# Mutating a nanobody against a Hymenobacter histidine phosphatase family protein

The target was a histidine phosphatase family protein from Hymenobacter, or possibly one domain of it.

Target sequence: MRHAEKGTEPANDPPLTPAGEQRALALRAKLKSKPVAAIFTTDTRRTRATVAPLAAALKLTPQVYNPRQLTELATQIKQTYAGKTVVVVGHSNTILETAEALGATRPVPTIGDAEFNYLLEVKVPAQGASTAKATRYGAGQK

Starting nanobody, numbered sequentially along the chain: QVQLQESGGGLVQAGGSLRLSCAASGNISRMLFAGWYRQAPGKEREFVAAIYTDGDTDYADSVKGRFTISRDNAKNTVYLQMNSLKPEDTAVYYCASITKGYWGQGTQVTVSS

Structure prediction before any mutation:
Amino acid sequence: MRHAEKGTEPANDPPLTPAGEQRALALRAKLKSKPVAAIFTTDTRRTRATVAPLAAALKLTPQVYNPRQLTELATQIKQTYAGKTVVVVGHSNTILETAEALGATRPVPTIGDAEFNYLLEVKVPAQGASTAKATRYGAGQK
Amino acid sequence: QVQLQESGGGLVQAGGSLRLSCAASGNISRMLFAGWYRQAPGKEREFVAAIYTDGDTDYADSVKGRFTISRDNAKNTVYLQMNSLKPEDTAVYYCASITKGYWGQGTQVTVSS
């Protein structure tokens, strides 16, 4: 998924808004009972904050990945976490590309700048094509 | 401008107890998503405990059953009660607003054997 709702200042690394904080809690509530083996985040305040409540509930330390090297992330996931479930937080311009790096067809063509409620479920089988499904979580967008 | 101020650290013998406090000032209206982290010399900062708006809590496995996080909504203050302290608990303890990324300056806790 992408990071939750963010502010505008500082422009290069804005924090979450109150709505974004509530979305981070919604993510924790949705996923805290799932068998998540790892959490991956980019190195921004908004992405780290989005998964911080979930990471605390799952007792995991999020791993930082380079959003410009998604093939390397996909390889790590396929090799190290085969048979496991992982969570990846990214950006509106990277999460569909992450699904593609895992071998799936993107389930929607784009993610709009005001859309924060997408959760992409990517299934990577031992053999055959990966699949991706878009669902929504938390508060809707208007 | 948000300021978080920790207090209550100090030197304590193993098996003892301490209570840390974290008070918010400035423009944070509430400590809704507060947590405690700690960092021992030469180690990475690690999660200790968190408390949420609905009263739910999370604890690291290393402290569960010994530490209790709580909050006083009227004072916008979060507490960490630390019981059965071990030398391994020696660290600088930081209060944080987890989802806003604000951090306090830290308070030293030293547990002697």

Nothing was tested at the bench, so all structures and effects on binding are a model's predictions.

## The three CDR loops

The first step made K100R in CDR3 of the starting nanobody, which served as the baseline and had no reliable pose on the target. In the presence of K100R, predicted binding appeared unaffected. The pose remained uncertain, and exchanging one positive side chain for another was not kept.

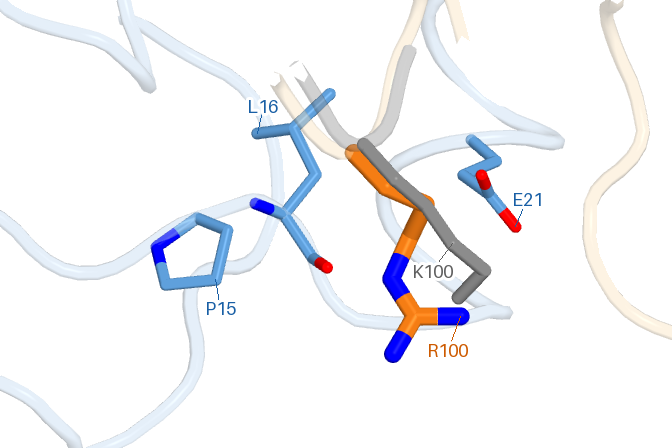
K100R near target P15, L16 and E21, with the old side chain gray, the new one orange and target residues blue. These views use one predicted model apiece and draw its polar contacts as dashes; the text goes by what most predictions agree on, which may be fewer bonds.

The next step combined F33V in CDR1, Y52W in CDR2 and K100S, again with no known contacts to lose. Versus the baseline, this variant was predicted to bind worse and was dropped. It too lacked a dependable pose, so contacts could not explain the decline.

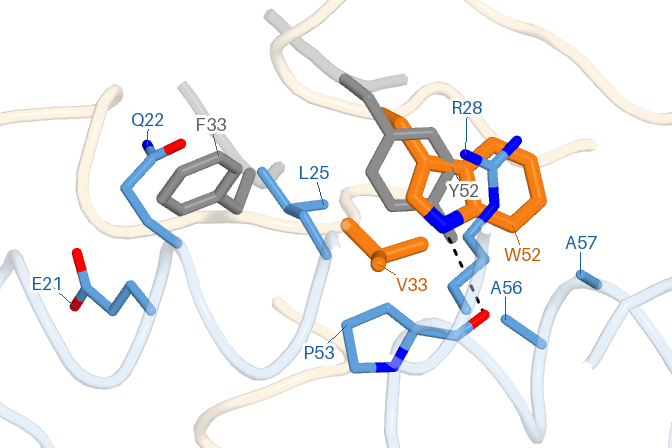
Y52W and F33V with target E21, Q22, L25, R28, P53, A56 and A57.

M31L in CDR1, D56E in CDR2 and K100R were then applied to the starting design. The trio merited a look because it improved predicted binding, and it became the baseline. A pose emerged in which E56 formed salt bridges with target R28 and K32, while L31 grazed target E21. R100 hydrogen-bonded to the backbone of target L16 and rested against T17, P18 and E21. Glutamate's extra reach plausibly suited the two basic residues. K100R alone had made no difference, so the gain seemed to need at least one of its companions.

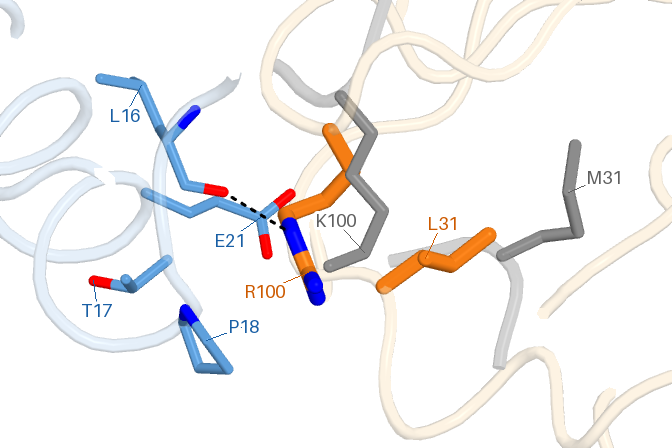
K100R and M31L with target L16, T17, P18 and E21.

L31H, Y59E and R100L followed. L31 had only grazed target E21, Y59 in CDR2 had made a backbone hydrogen bond to target K59, and R100 had held target L16 through P18, plus E21. With these mutations, predicted binding appeared greatly diminished, and the baseline stood. No convincing pose remained. Leucine cannot supply arginine's side-chain hydrogen bond, a plausible but unisolated cause.

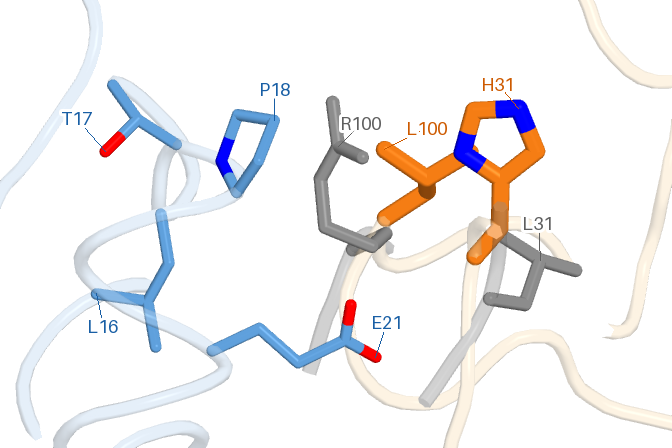
R100L and L31H, laid onto the earlier pose, with target L16, T17, P18 and E21.

## CDR1 and its neighbors near target E21

The next step paired F33Y with T99H in CDR3. F33 had hydrogen-bonded to target E21 through its backbone, and T99 had also hydrogen-bonded to E21. Both had lain against target P53. Compared with the baseline, the pair was predicted to bind far worse and was discarded. The pose became unreliable, perhaps because a histidine ring did not fit threonine's small niche, though either mutation could have contributed.

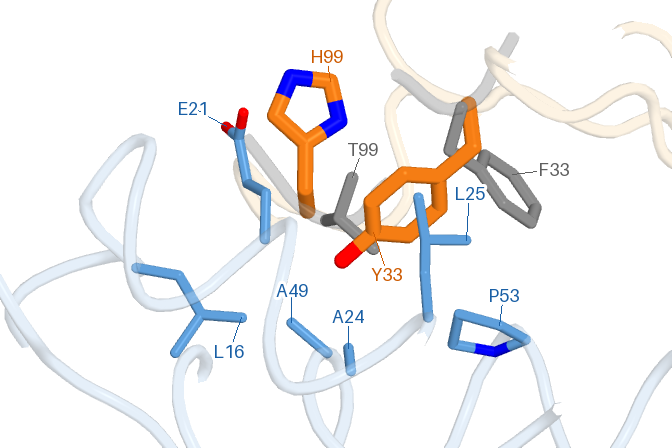
T99H and F33Y with target L16, E21, A24, L25, A49 and P53.

F33Y was next combined with Y52V. F33 still had its contacts with target E21 and P53, while Y52 had leaned on target L25 and R28 and hydrogen-bonded to R28. This pair was notable for improving predicted binding, and it became the baseline. Y33 packed against target L25 and P53, and V52 touched only L25. The backbone bonds from positions 33 and 59 dropped out, as did R100's contact with target T17. Shrinking residue 52 may have made room for Y33 on this hydrophobic patch. Tyrosine was evidently acceptable here, which cast more suspicion on T99H in the previous step.

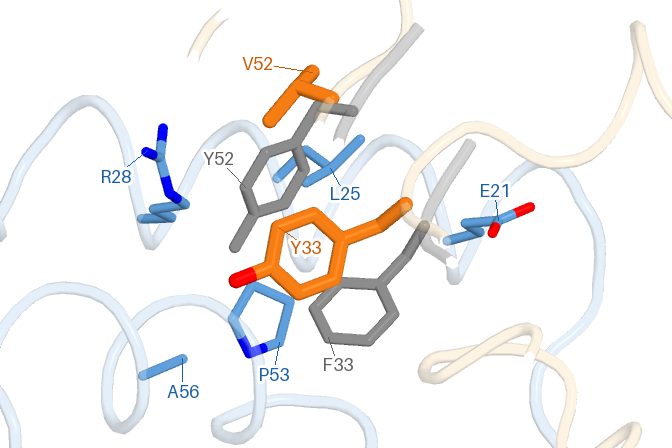
F33Y and Y52V with target E21, L25, R28, P53 and A56.

L31Y and T99N came next. L31 had no lasting contact, whereas T99 still hydrogen-bonded to target E21 and packed against E21 and P53. In their presence, predicted binding appeared diminished, so neither was kept. Y31 found no steady partner, and N99 only brushed target E21, A49 and P53. The pose shifted: among other changes, E56 lost its salt bridge to target K32 and binder D58 gained one. As with histidine, replacing threonine may have disturbed a snug polar anchor.

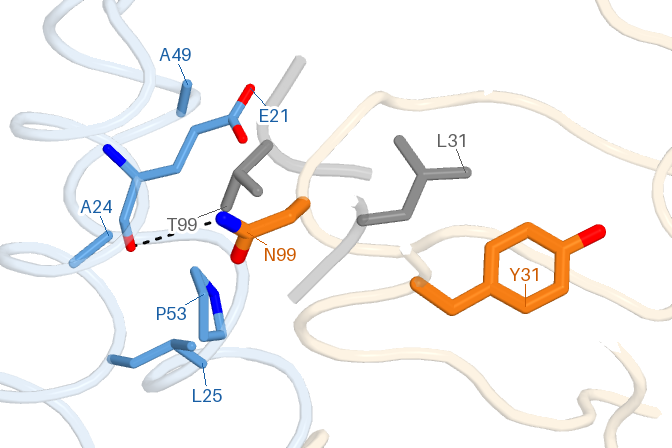
T99N and L31Y with target E21, A24, L25, A49 and P53.

R30S changed a CDR1 residue that had no steady hold on the target. Versus the baseline, it was predicted to bind better and was carried forward. S30 only skimmed target E21, but Y59 regained its backbone bond to target K59 and R100 again met T17. The benefit was probably indirect, with a smaller side chain letting the nanobody settle.

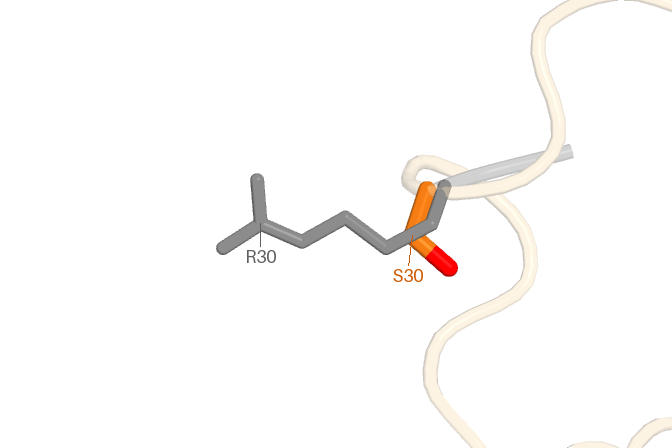
R30S, with no target residue close enough to be drawn.

## CDR2 and the adjoining loops

Y33W was then paired with D58K in CDR2. Y33 had packed against target L25 and P53, with its backbone again bonded to E21. D58 had formed a salt bridge with target R28 and lain against A56 and A57. The pair stood out for sharply impairing predicted binding and was rejected. No trustworthy pose survived. Lysine would likely repel target R28, and tryptophan may have been too bulky, but the two effects were not separated.

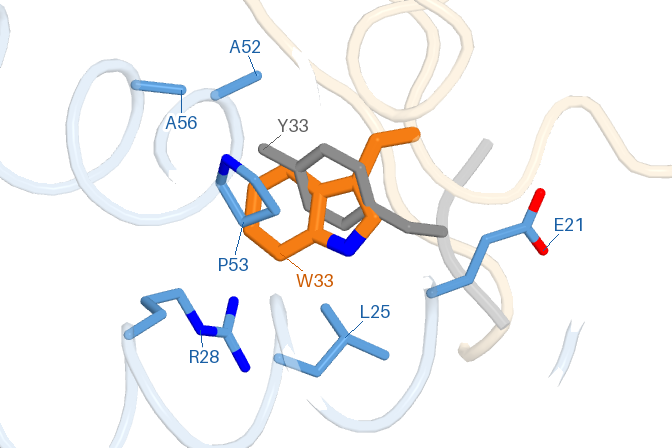
Y33W with target E21, L25, R28, A52, P53 and A56.

E56W replaced the glutamate that had bridged target R28 and K32. With this mutation, predicted binding appeared much weaker, and E56 stayed. W56 lay against the same two residues but could form no salt bridges. Since it was the only change, this suggested that packing could not substitute for negative charge here.

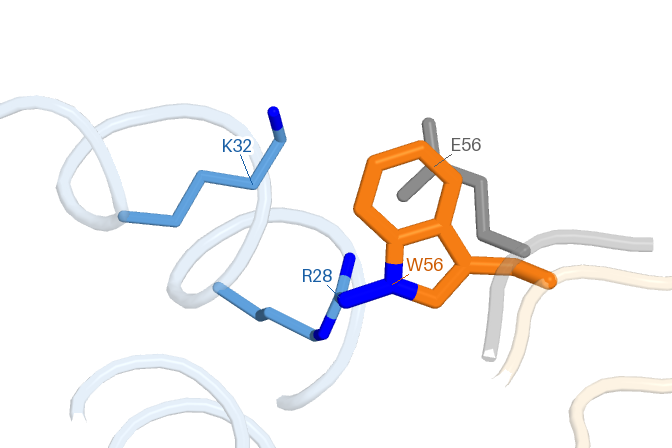
E56W with target R28 and K32.

I28L in CDR1 and D54N in CDR2 altered two residues without lasting target contacts. Against the baseline, the variant was predicted to bind better, and both mutations were adopted. Neither new residue made a steady contact either, so the interface offered no explanation.

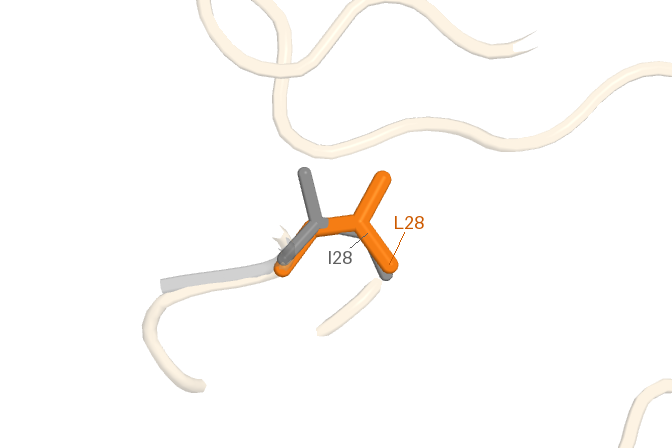
I28L, with no target residue close enough to be drawn.

Y33K and R100I followed. Y33 had engaged target E21, L25 and P53, and R100 had bonded to the target L16 backbone while touching T17, P18 and E21. The pair was notable for severely impairing predicted binding and was dropped. The model could no longer place the nanobody reliably. Putting a charge on a hydrophobic patch and removing arginine's hydrogen bond were both plausible causes.

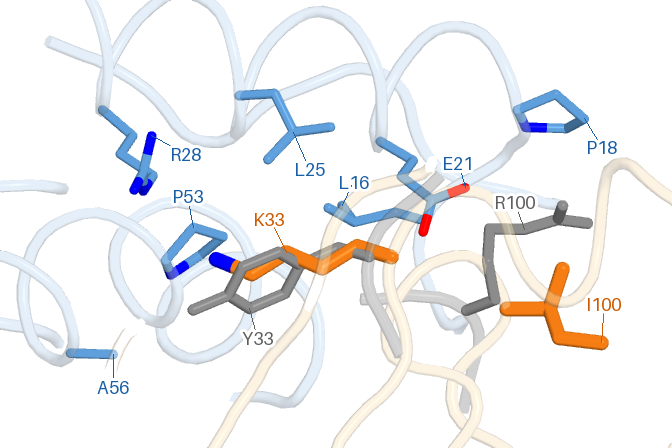
Y33K and R100I, laid onto the earlier pose, with target L16, P18, E21, L25, R28, P53 and A56.

The next step made D58E and Y59F. D58 had paired with target R28 beside A56 and A57, and Y59's backbone had bonded to target K59. In their presence, predicted binding appeared diminished, leaving the baseline unchanged. All those contacts persisted, and E58 also packed against R28. The contacts did not explain the loss, though the longer acid or the missing hydroxyl may have mattered.

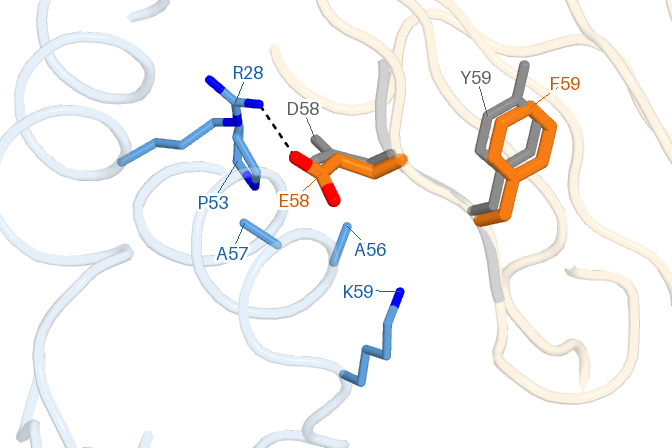
D58E and Y59F with target R28, P53, A56, A57 and K59.

## The flanks of CDR3 and the center of the interface

I98Y and G101E enlarged two CDR3 residues. I98 had just brushed target A49 and A52, and G101 had grazed target P15. Versus the baseline, this variant was predicted to bind far worse and was set aside. Yet Y98 packed against target A52, and E101 gained a salt bridge with target R45. The added bulk or loss of glycine's flexibility may have strained the loop, outweighing the new contacts.

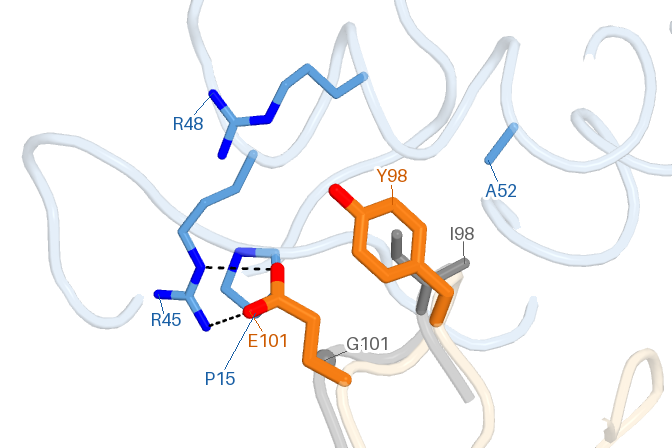
G101E and I98Y with target P15, R45, R48 and A52.

L32I, Y33K and E56S were made together. L32 in CDR1 had packed against target E21, Q22 and L25, with a backbone bond to E21. Y33 had contacted target E21, L25 and P53, and E56 had bridged target R28 and K32. The trio drew attention by greatly impairing predicted binding and was not kept. No credible pose remained. Losing both the aromatic ring and the acid echoed earlier setbacks, leaving L32I's own effect unknown.

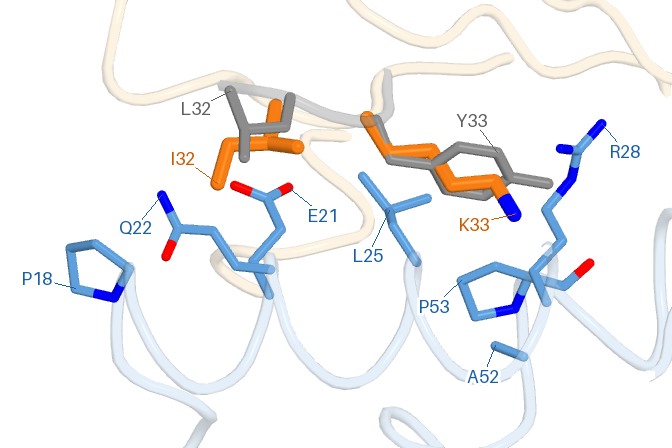
Y33K and L32I, laid onto the earlier pose, with target P18, E21, Q22, L25, R28, A52 and P53.

L32A, Y33F and V52H changed three residues that had all touched target L25, with L32 also reaching E21 and Q22, and Y33 reaching E21 and P53. With these mutations, predicted binding appeared greatly diminished, and the baseline held. F33 preserved tyrosine's contacts, but A32 lost target Q22 and L25, and H52 touched R28 instead of L25. Uncovering that leucine was a likely cause.

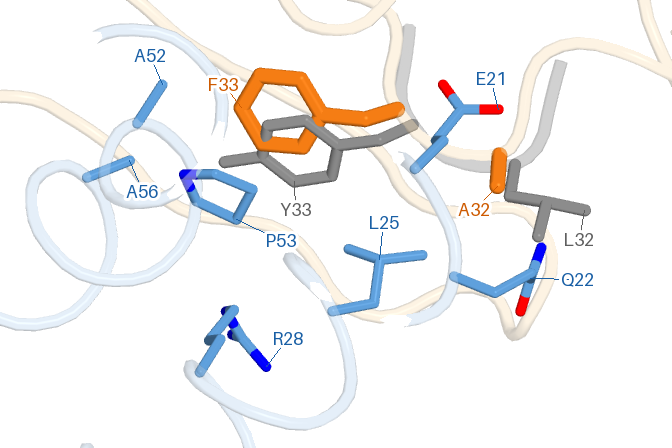
Y33F and L32A with target E21, Q22, L25, R28, A52, P53 and A56.

## The interface as a whole

The best design carried I28L, R30S, M31L, F33Y, Y52V, D54N, D56E and K100R. It was predicted to bind far better than the start, with moderate confidence in the modelled interface.

Its sequence: QVQLQESGGGLVQAGGSLRLSCAASGNLSSLLYAGWYRQAPGKEREFVAAIVTNGETDYADSVKGRFTISRDNAKNTVYLQMNSLKPEDTAVYYCASITRGYWGQGTQVTVSS

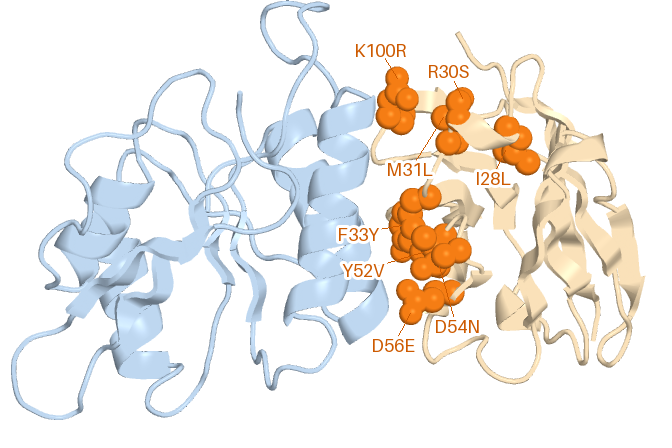
The whole final complex, with the target pale blue, the nanobody pale orange and side chains that differ from the start as orange spheres.

The predictions favored covering target L25 and P53 with leucine at binder position 32, tyrosine at 33 and a compact valine at 52. They favored acids facing the target's basic residues: E56 for R28 and K32, most directly supported, and D58 for R28. Target E21 took hydrogen bonds from the binder backbone at 32 and 33 and from the small, polar T99, while R100 reached the target L16 backbone. At the edge, binder Y59 and framework D61 held target K59, and framework F47 rested on target A56. Serine was preferred to arginine at binder position 30.

The predictions argued against removing the charge at 56. Less directly, since these mutations came in groups, they disfavored lysine at 33 or 58, tryptophan at 33, alanine at 32, larger residues at 98, 99 and 101, and aliphatic replacements for R100.